Side-chain replacements in a nanobody directed at a DUF2507 protein

The target is a DUF2507 domain-containing protein from Jeotgalibaca.

Target sequence: MSTNDREKLINSEHFPVIMIRDFLLNNILGQETDDILYWSGKQLARQFPLIHVNDLQESFRYCGFGTLSLHKEERHRDIYYLTGSVIETRLLKPDASFHLEAGFLAEQIDLTKGKPCEVQVKHPEQAITDTVQLIVNYE

Starting nanobody (VHH), numbered sequentially along the chain: EVKLVESGGGLVQPGGSLRLSCAASGSIRDFIVMGWYRQTPGKQRDLVADIRITGRINYGDSVKGRFTISRDNTKNTVYLQMNSLKPEDTAVYYCYGRTFLRVEYWGQGTQVTVSS

Folding the sequences together gives this model.
């Protein structure tokens, strides 16, 4: 991470959350960060279950996860985009994990729609630098 | 207390296939890793394959392209499809799980024998 990127992180309004999410938790959880955060996201959803799938966007805003939007519905999967200033800022740190958001999404979809699923996180490719994809795979 | 019980082992000719199953006696929702290790007499257990709660899969080098791990969360079961079996795949195969608290669970093992 460059010196310029580090200054952008520290000066961001999101730094208090980033310090905990992307520095502290990564240090504590190590190589298992993605797995444990995915599990934790599912636990969080069970503590704050949504009534309707339409509440997903607002819940992501309340949780500080970013702006969630449905990009595409397919027969066996749905593709969500995760965007917003918090996402753009967190992407300055290459090893930031979005698996808490993915686990939360997977469990909320199961709870609200009764459709077991798992969520894959796809980081931006070279052409898309400000969007994380959350790919919901149905069984 | 979750118990892991393996099945599907046996005797098979080189080039053959077997499918191992690992049934958990309770919920596997707290497991962040599930998978398979194997052991030959006098040696340490080696990773064959694991699958993470995130869906990420790791294979041991000697089995890549021949073995496929999968899981069915509704049945609390993990599978290992073993194709193109070789005599060196002969071992006791153990089901493995690790929780978010890093507590490890092991099955009793099932024998796989590949006889030329």
């Amino acid at each position: 991470m460059s010196t310029n990127d580090r200054e952008k992180l520290i000066n961001s309004e999101h730094f208090p959350v980033i310090m905990i999410r992307d520095f502290l938790l990564n240090n504590i959880l190590g190589q298992e960060t993605d797995d444990i955060l995915y599990w934790s996201g599912k636990q969080l959803a069970r503590q704050f279950p949504l009534i309707h799938v339409n509440d997903l966007q607002e819940s992501f805003r309340y949780c500080g996860f970013g702006t969630l939007s449905l990009h595409k519905e397919e027969r066996h999967r749905d593709i969500y985009y995760l965007t917003g200033s918090v996402i753009e800022t967190r992407l300055l740190k290459p090893d930031a994990s979005f698996h808490l958001e993915a686990g939360f999404l997977a469990e909320q979809i199961d709870l609200t729609k009764g459709k077991p699923c798992e969520v894959q996180v796809k980081h931006p490719e070279q052409a898309i630098t400000d969007t994380v994809q959350l790919i919901v795979n149905y069984e | 207390e979750v118990k892991l019980v393996e099945s599907g082992g046996g005797l098979v000719q080189p080039g053959g296939s077997l499918r191992l199953s690992c049934a958990a006696s309770g919920s596997i929702r707290d497991f962040i890793v599930m998978g398979w290790y194997r052991q030959t007499p006098g040696k340490q257990r080696d990773l064959v394959a694991d699958i993470r709660i995130t869906g990420r899969i790791n294979y041991g080098d000697s089995v890549k392209g021949r073995f496929t791990i999968s899981r069915d969360n509704t049945k609390n079961t993990v599978y290992l499809q073993m194709n193109s079996l070789k005599p060196e795949d002969t071992a006791v195969y153990y089901c493995y799980g690790r929780t978010f608290l890093r507590v490890e669970y092991w099955g009793q093992g099932t024998q796989v024998t590949v006889s030329s």

All structures and effects on binding described here come from computational prediction, and none has been measured in a laboratory.

The first trial takes the starting nanobody as the template and makes the CDR3 replacement R98T. Predicted affinity falls sharply. Binder R98 forms a salt bridge with E32 in a target loop, whereas the threonine variant cannot be placed reliably on the target. A short, neutral side chain probably lacks both the reach and the charge to pair with this carboxylate.

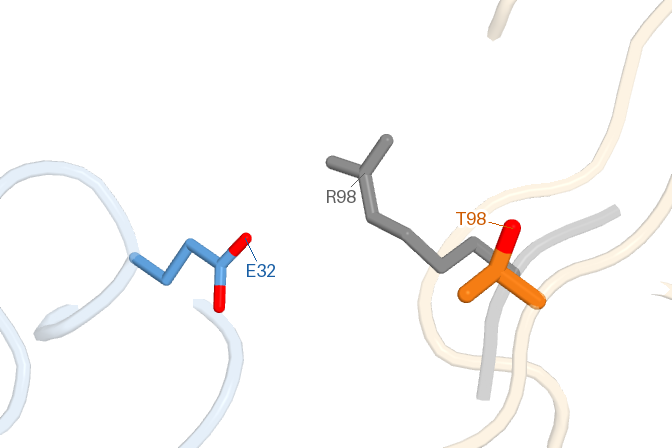
R98T is shown beside target E32, with the old side chain in gray, the new one in orange and the target in blue. The close-ups each come from a single predicted structure, whose polar contacts are dashed; the discussion ignores those that don't recur across predictions.

The CDR1 replacement D30I scores far below the template. Binder D30 makes a hydrogen bond to W39 on a target helix, and with isoleucine there the model finds no dependable binding arrangement. A hydrocarbon side chain cannot accept a hydrogen bond from the indole NH, which may account for the loss.

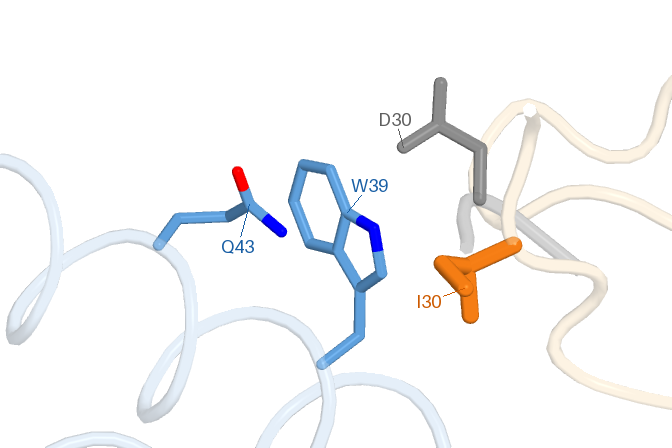
The D30I variant is laid onto the template's pose, with target W39 and Q43 drawn.

Also in CDR1, I32N is predicted to destabilize the complex greatly. Binder I32 rests against D35 on the same target helix, while the asparagine variant has an uncertain position. Although the neighbour is acidic, this site appears to suit a nonpolar side chain better than a small amide.

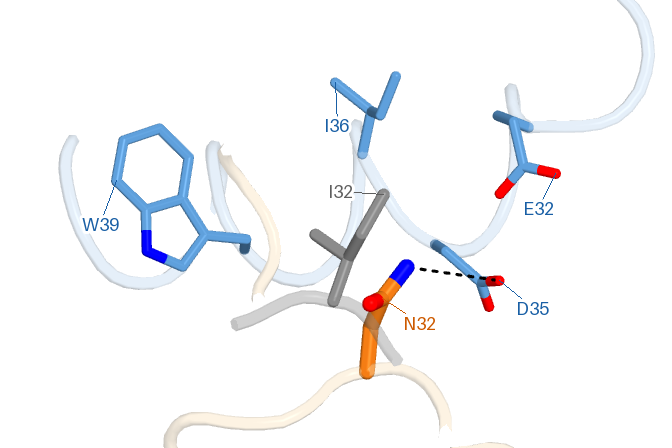
Binder I32N is shown with target E32, D35, I36 and W39.

With D30Q, predicted affinity is much lower. The template's hydrogen bond to target W39 gives way to a poorly defined complex. Glutamine can accept hydrogen bonds, so polarity alone seems insufficient, and the shorter reach of aspartate, its charge, or both may matter.

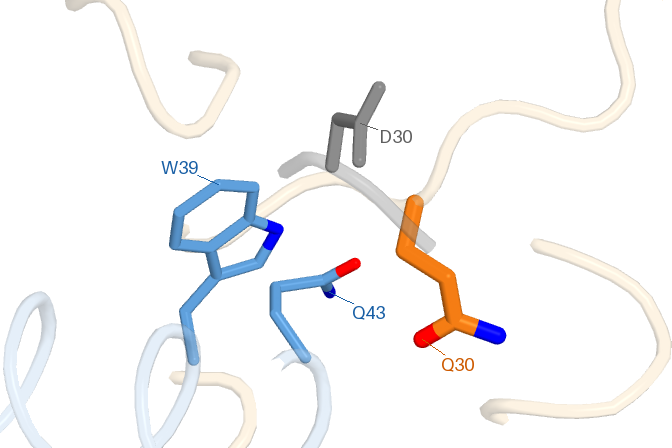
The D30Q variant is superimposed on the template's pose near target W39 and Q43.

D30S lowers predicted affinity by a wide margin. No trustworthy arrangement emerges to show whether serine can take over the bond to target W39. Since nonpolar, longer polar and smaller polar residues all fare badly, the carboxylate itself is the likely requirement at binder position 30.

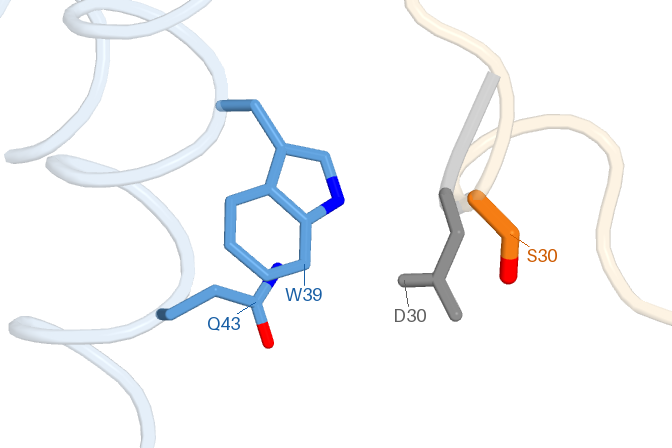
D30S is shown with target W39 and Q43.

The replacement I32L scores below the template. Where isoleucine contacts target D35, leucine reaches D35, I36 and W39. In addition, binder D30 gains a salt bridge to target R46, and binder F100 gains contact with target I36. These added contacts do not explain the decline, and they show that a more extensive modelled interface need not be a more favorable one.

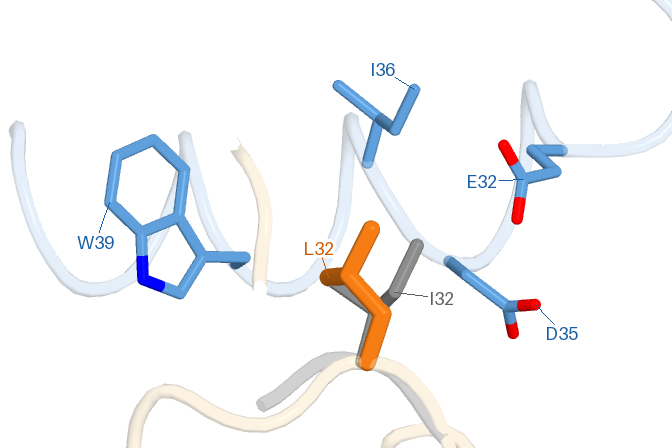
Binder I32L is drawn among target E32, D35, I36 and W39.

In CDR2, I53L brings a large fall in predicted affinity. Binder I53 sits against D35, Y38 and W39 along one face of the target helix, but the leucine variant has no well-determined placement. The two side chains are equal in size and similarly nonpolar, so the position of the branch probably governs the fit.

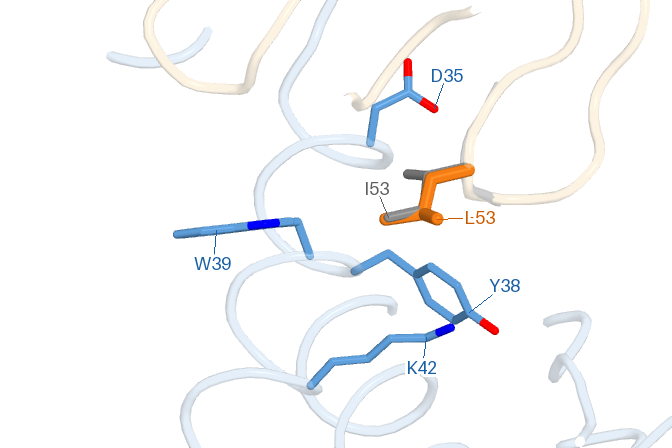
I53L is shown with target D35, Y38, W39 and K42.

The CDR3 replacement R102N is predicted to destabilize the complex severely. Binder R102 both hydrogen-bonds to the backbone of target L29 and forms a salt bridge with target E32. The asparagine variant yields no credible complex, plausibly because a short, uncharged amide cannot serve both partners.

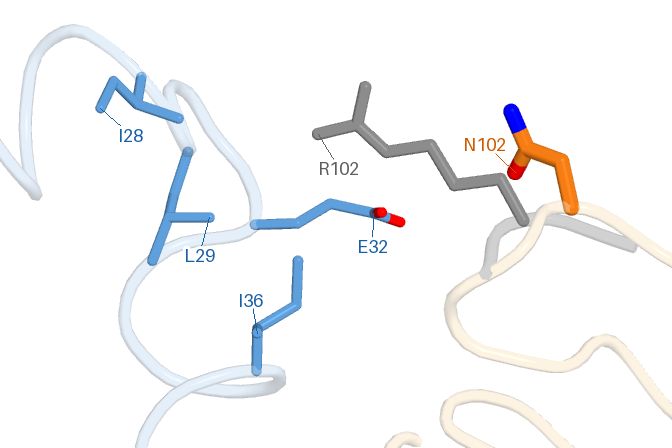
R102N is shown with target I28, L29, E32 and I36.

At the same position, R102F scores far below the template. Its contacts are too uncertain to describe, but a phenyl ring offers neither a donor for the target L29 backbone nor a charge for target E32. Together with the asparagine result, this suggests that neither bulk nor polarity alone can stand in for arginine.

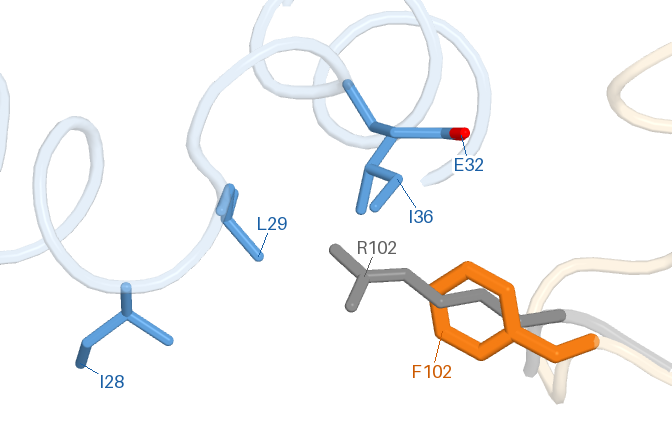
R102F is drawn beside target I28, L29, E32 and I36.

With I53Y in CDR2, predicted affinity falls steeply. The model no longer settles the nanobody on the target, where isoleucine lies against D35, Y38 and W39. Tyrosine may be too large for that surface, in keeping with the sensitivity to shape suggested by leucine.

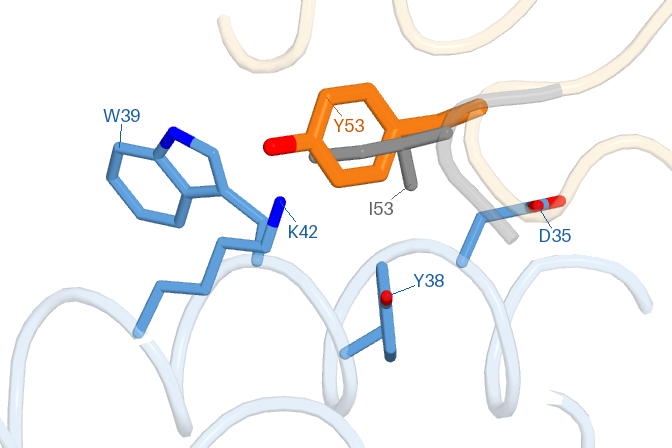
I53Y is shown with target D35, Y38, W39 and K42.

The CDR3 replacement R98K raises predicted affinity, and this variant becomes the template. Lysine keeps the salt bridge that arginine makes with target E32, while binder T54 loses its packing against target D35. Read alongside R98T, the result points to positive charge as the important feature. The contacts do not reveal why lysine is preferred, though its slimmer end may be easier to accommodate.

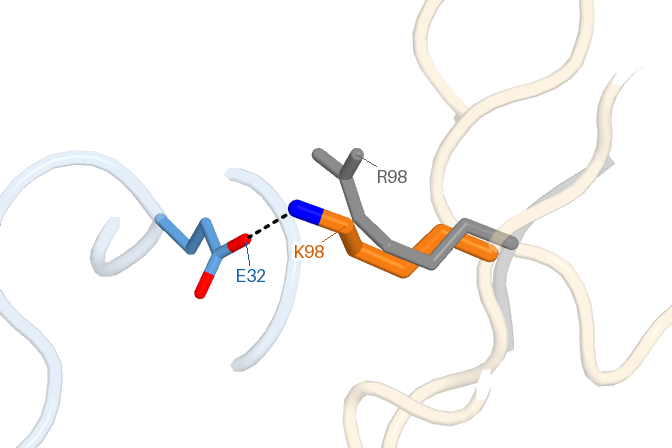
R98K is shown beside target E32.

On this template, F100Y in CDR3 is predicted to stabilize the complex and is carried forward with K98. Phenylalanine and tyrosine both lie against target W39, so the aromatic contact is preserved. The added hydroxyl may suit a partly exposed position, but no new hydrogen bond to the target appears that would explain the gain.

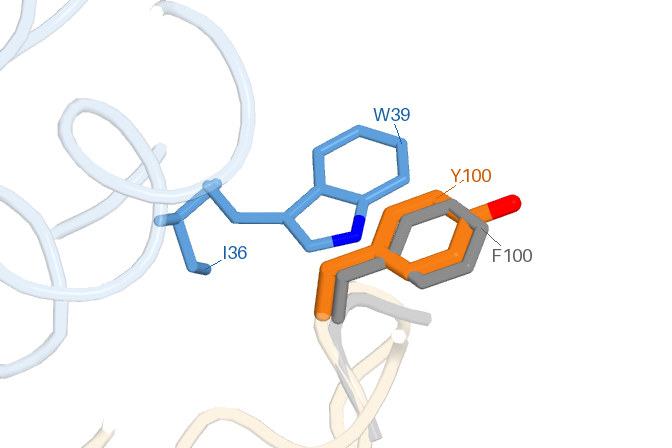
F100Y is shown with target I36 and W39.

The CDR2 replacement G55S scores above the template and is retained alongside K98 and Y100. Glycine has no consistent contact with the target, and serine only grazes E118 on a target strand. Elsewhere, the packing of binder R102 shifts from target L29 to target E32. With so marginal a direct contact, the benefit may be indirect, perhaps because serine makes the loop less flexible.

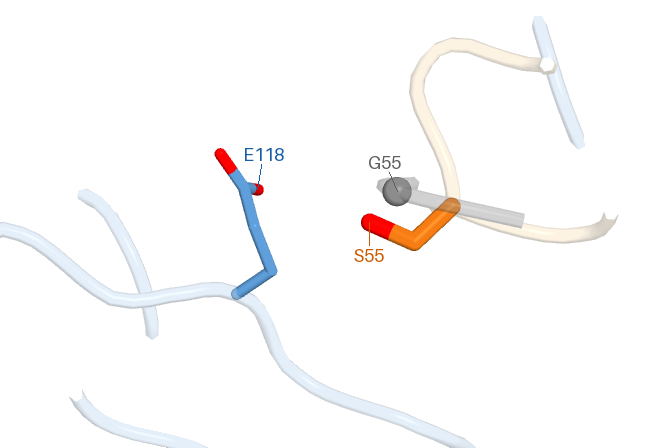
G55S is shown near target E118.

When D30I is applied to the updated template, predicted affinity is far lower. Aspartate still hydrogen-bonds to target W39 in this background, and the isoleucine variant again lacks a reliable placement. The gains in CDR2 and CDR3 apparently do not make the CDR1 carboxylate dispensable.

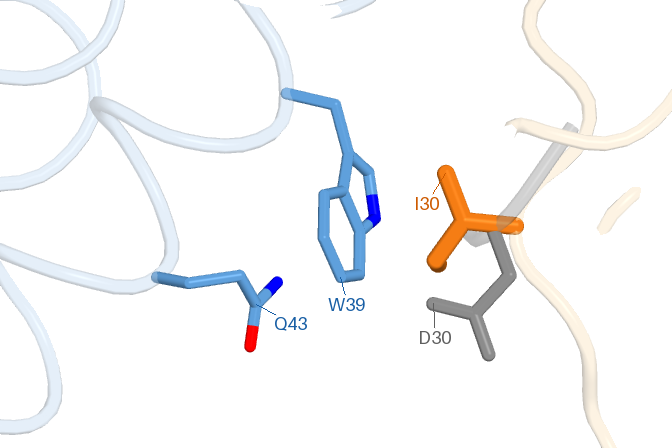
D30I is drawn with target W39 and Q43.

In CDR3, Y100M lowers predicted affinity. Methionine touches target W39 just as tyrosine does, so the contact partner is unchanged. A flat, rigid ring probably complements the indole better than a flexible thioether chain, and the template keeps tyrosine.

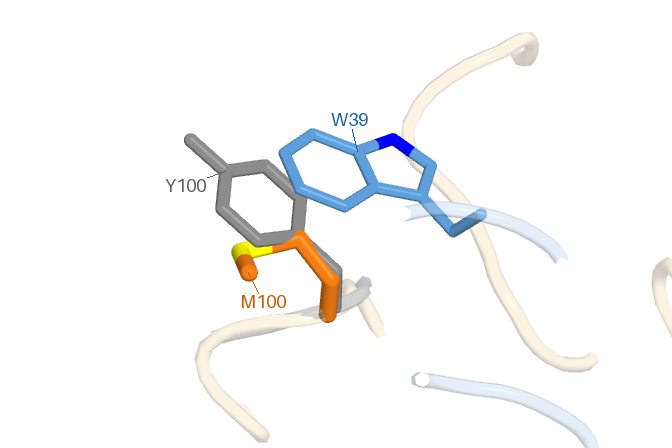
Y100M is shown beside target W39.

The CDR2 replacement T54D is predicted to destabilize the complex. Threonine contacts target Y38 and H99, whereas aspartate retains only Y38. Binder R56 gains a salt bridge to target D35, but binder R52 loses its packing against that residue, and the packing of binder R102 moves from target E32 back to L29. The new ion pair seems not to repay the lost contacts or the cost of bringing a carboxylate near an already acidic helix.

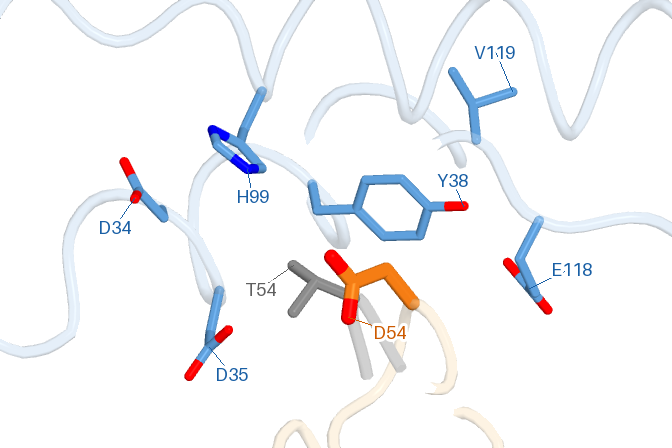
T54D is shown with target D34, D35, Y38, H99, E118 and V119.

With I32E in CDR1, predicted affinity drops heavily. In the current template, binder I32 fits against target E32, D35 and I36, while the glutamate variant cannot be positioned with any certainty. Repulsion from the two target carboxylates is a likely contributor. The asparagine and leucine results suggest that nonpolar character and shape also count here.

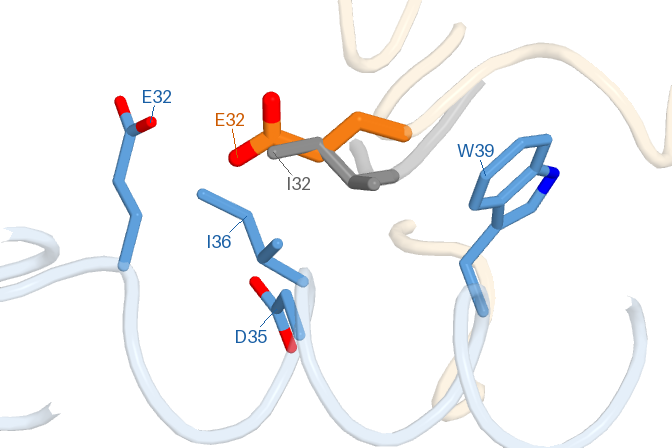
Binder I32E is shown with target E32, D35, I36 and W39.

Made in the current template, I53L scores below it. Leucine keeps the contacts with target Y38 and W39 but gives up the one with D35. Binder R52 also loses packing against target D35, binder T54 loses target H99, and binder R102 trades packing against target E32 for L29. The penalty is smaller than in the starting design, but the altered branching appears to loosen the fit of neighbouring CDR2 residues.

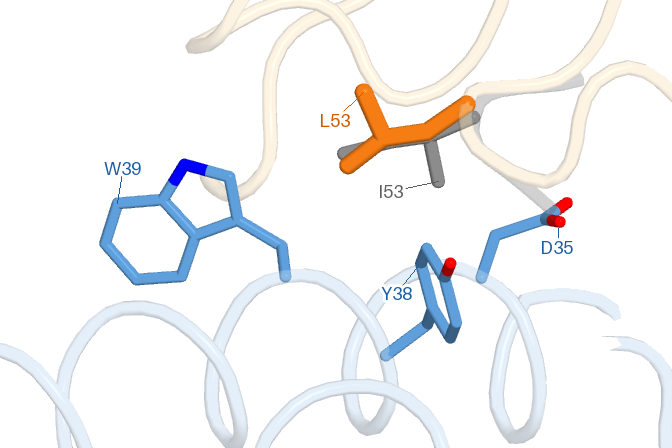
I53L is drawn with target D35, Y38 and W39.

The best design overall combines G55S, R98K and F100Y. Its predicted affinity is far higher than that of the starting nanobody, and its interface is modelled with confidence.

Final sequence: EVKLVESGGGLVQPGGSLRLSCAASGSIRDFIVMGWYRQTPGKQRDLVADIRITSRINYGDSVKGRFTISRDNTKNTVYLQMNSLKPEDTAVYYCYGKTYLRVEYWGQGTQVTVSS

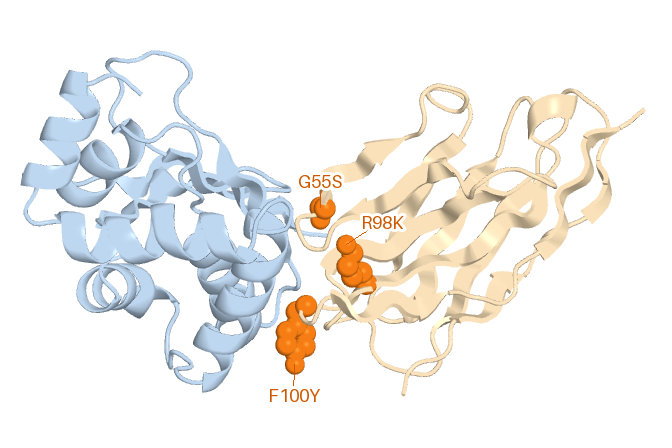
The whole final complex is shown with the target in pale blue, the binder in pale orange and the side chains changed by G55S, R98K and F100Y as orange spheres.

The predictions favor a binder that meets target E32 with positive charge and fits closely along the target helix bearing D35, Y38 and W39. In CDR3, the charge comes from lysine at 98, which is preferred to arginine, and from arginine at 102, which also hydrogen-bonds to the backbone of target I28 and L29. Target W39 is best served by aspartate at binder position 30 as a hydrogen-bond acceptor and by an aromatic ring at 100, with tyrosine the best of those tried. Binder R52 pairs with target D35, although no trial tests its contribution.

Along the helix, the predictions favor isoleucine at binder positions 32 and 53 and threonine at 54, with serine preferred to glycine at the peripheral position 55. They disfavor removing the charge at binder positions 30, 98 or 102, placing an acid at 32 or 54, and introducing an amide at 32, a large ring at 53 or methionine at 100. Even exchanging either isoleucine for leucine lowers predicted affinity, so this surface appears to select for side-chain shape as well as chemistry.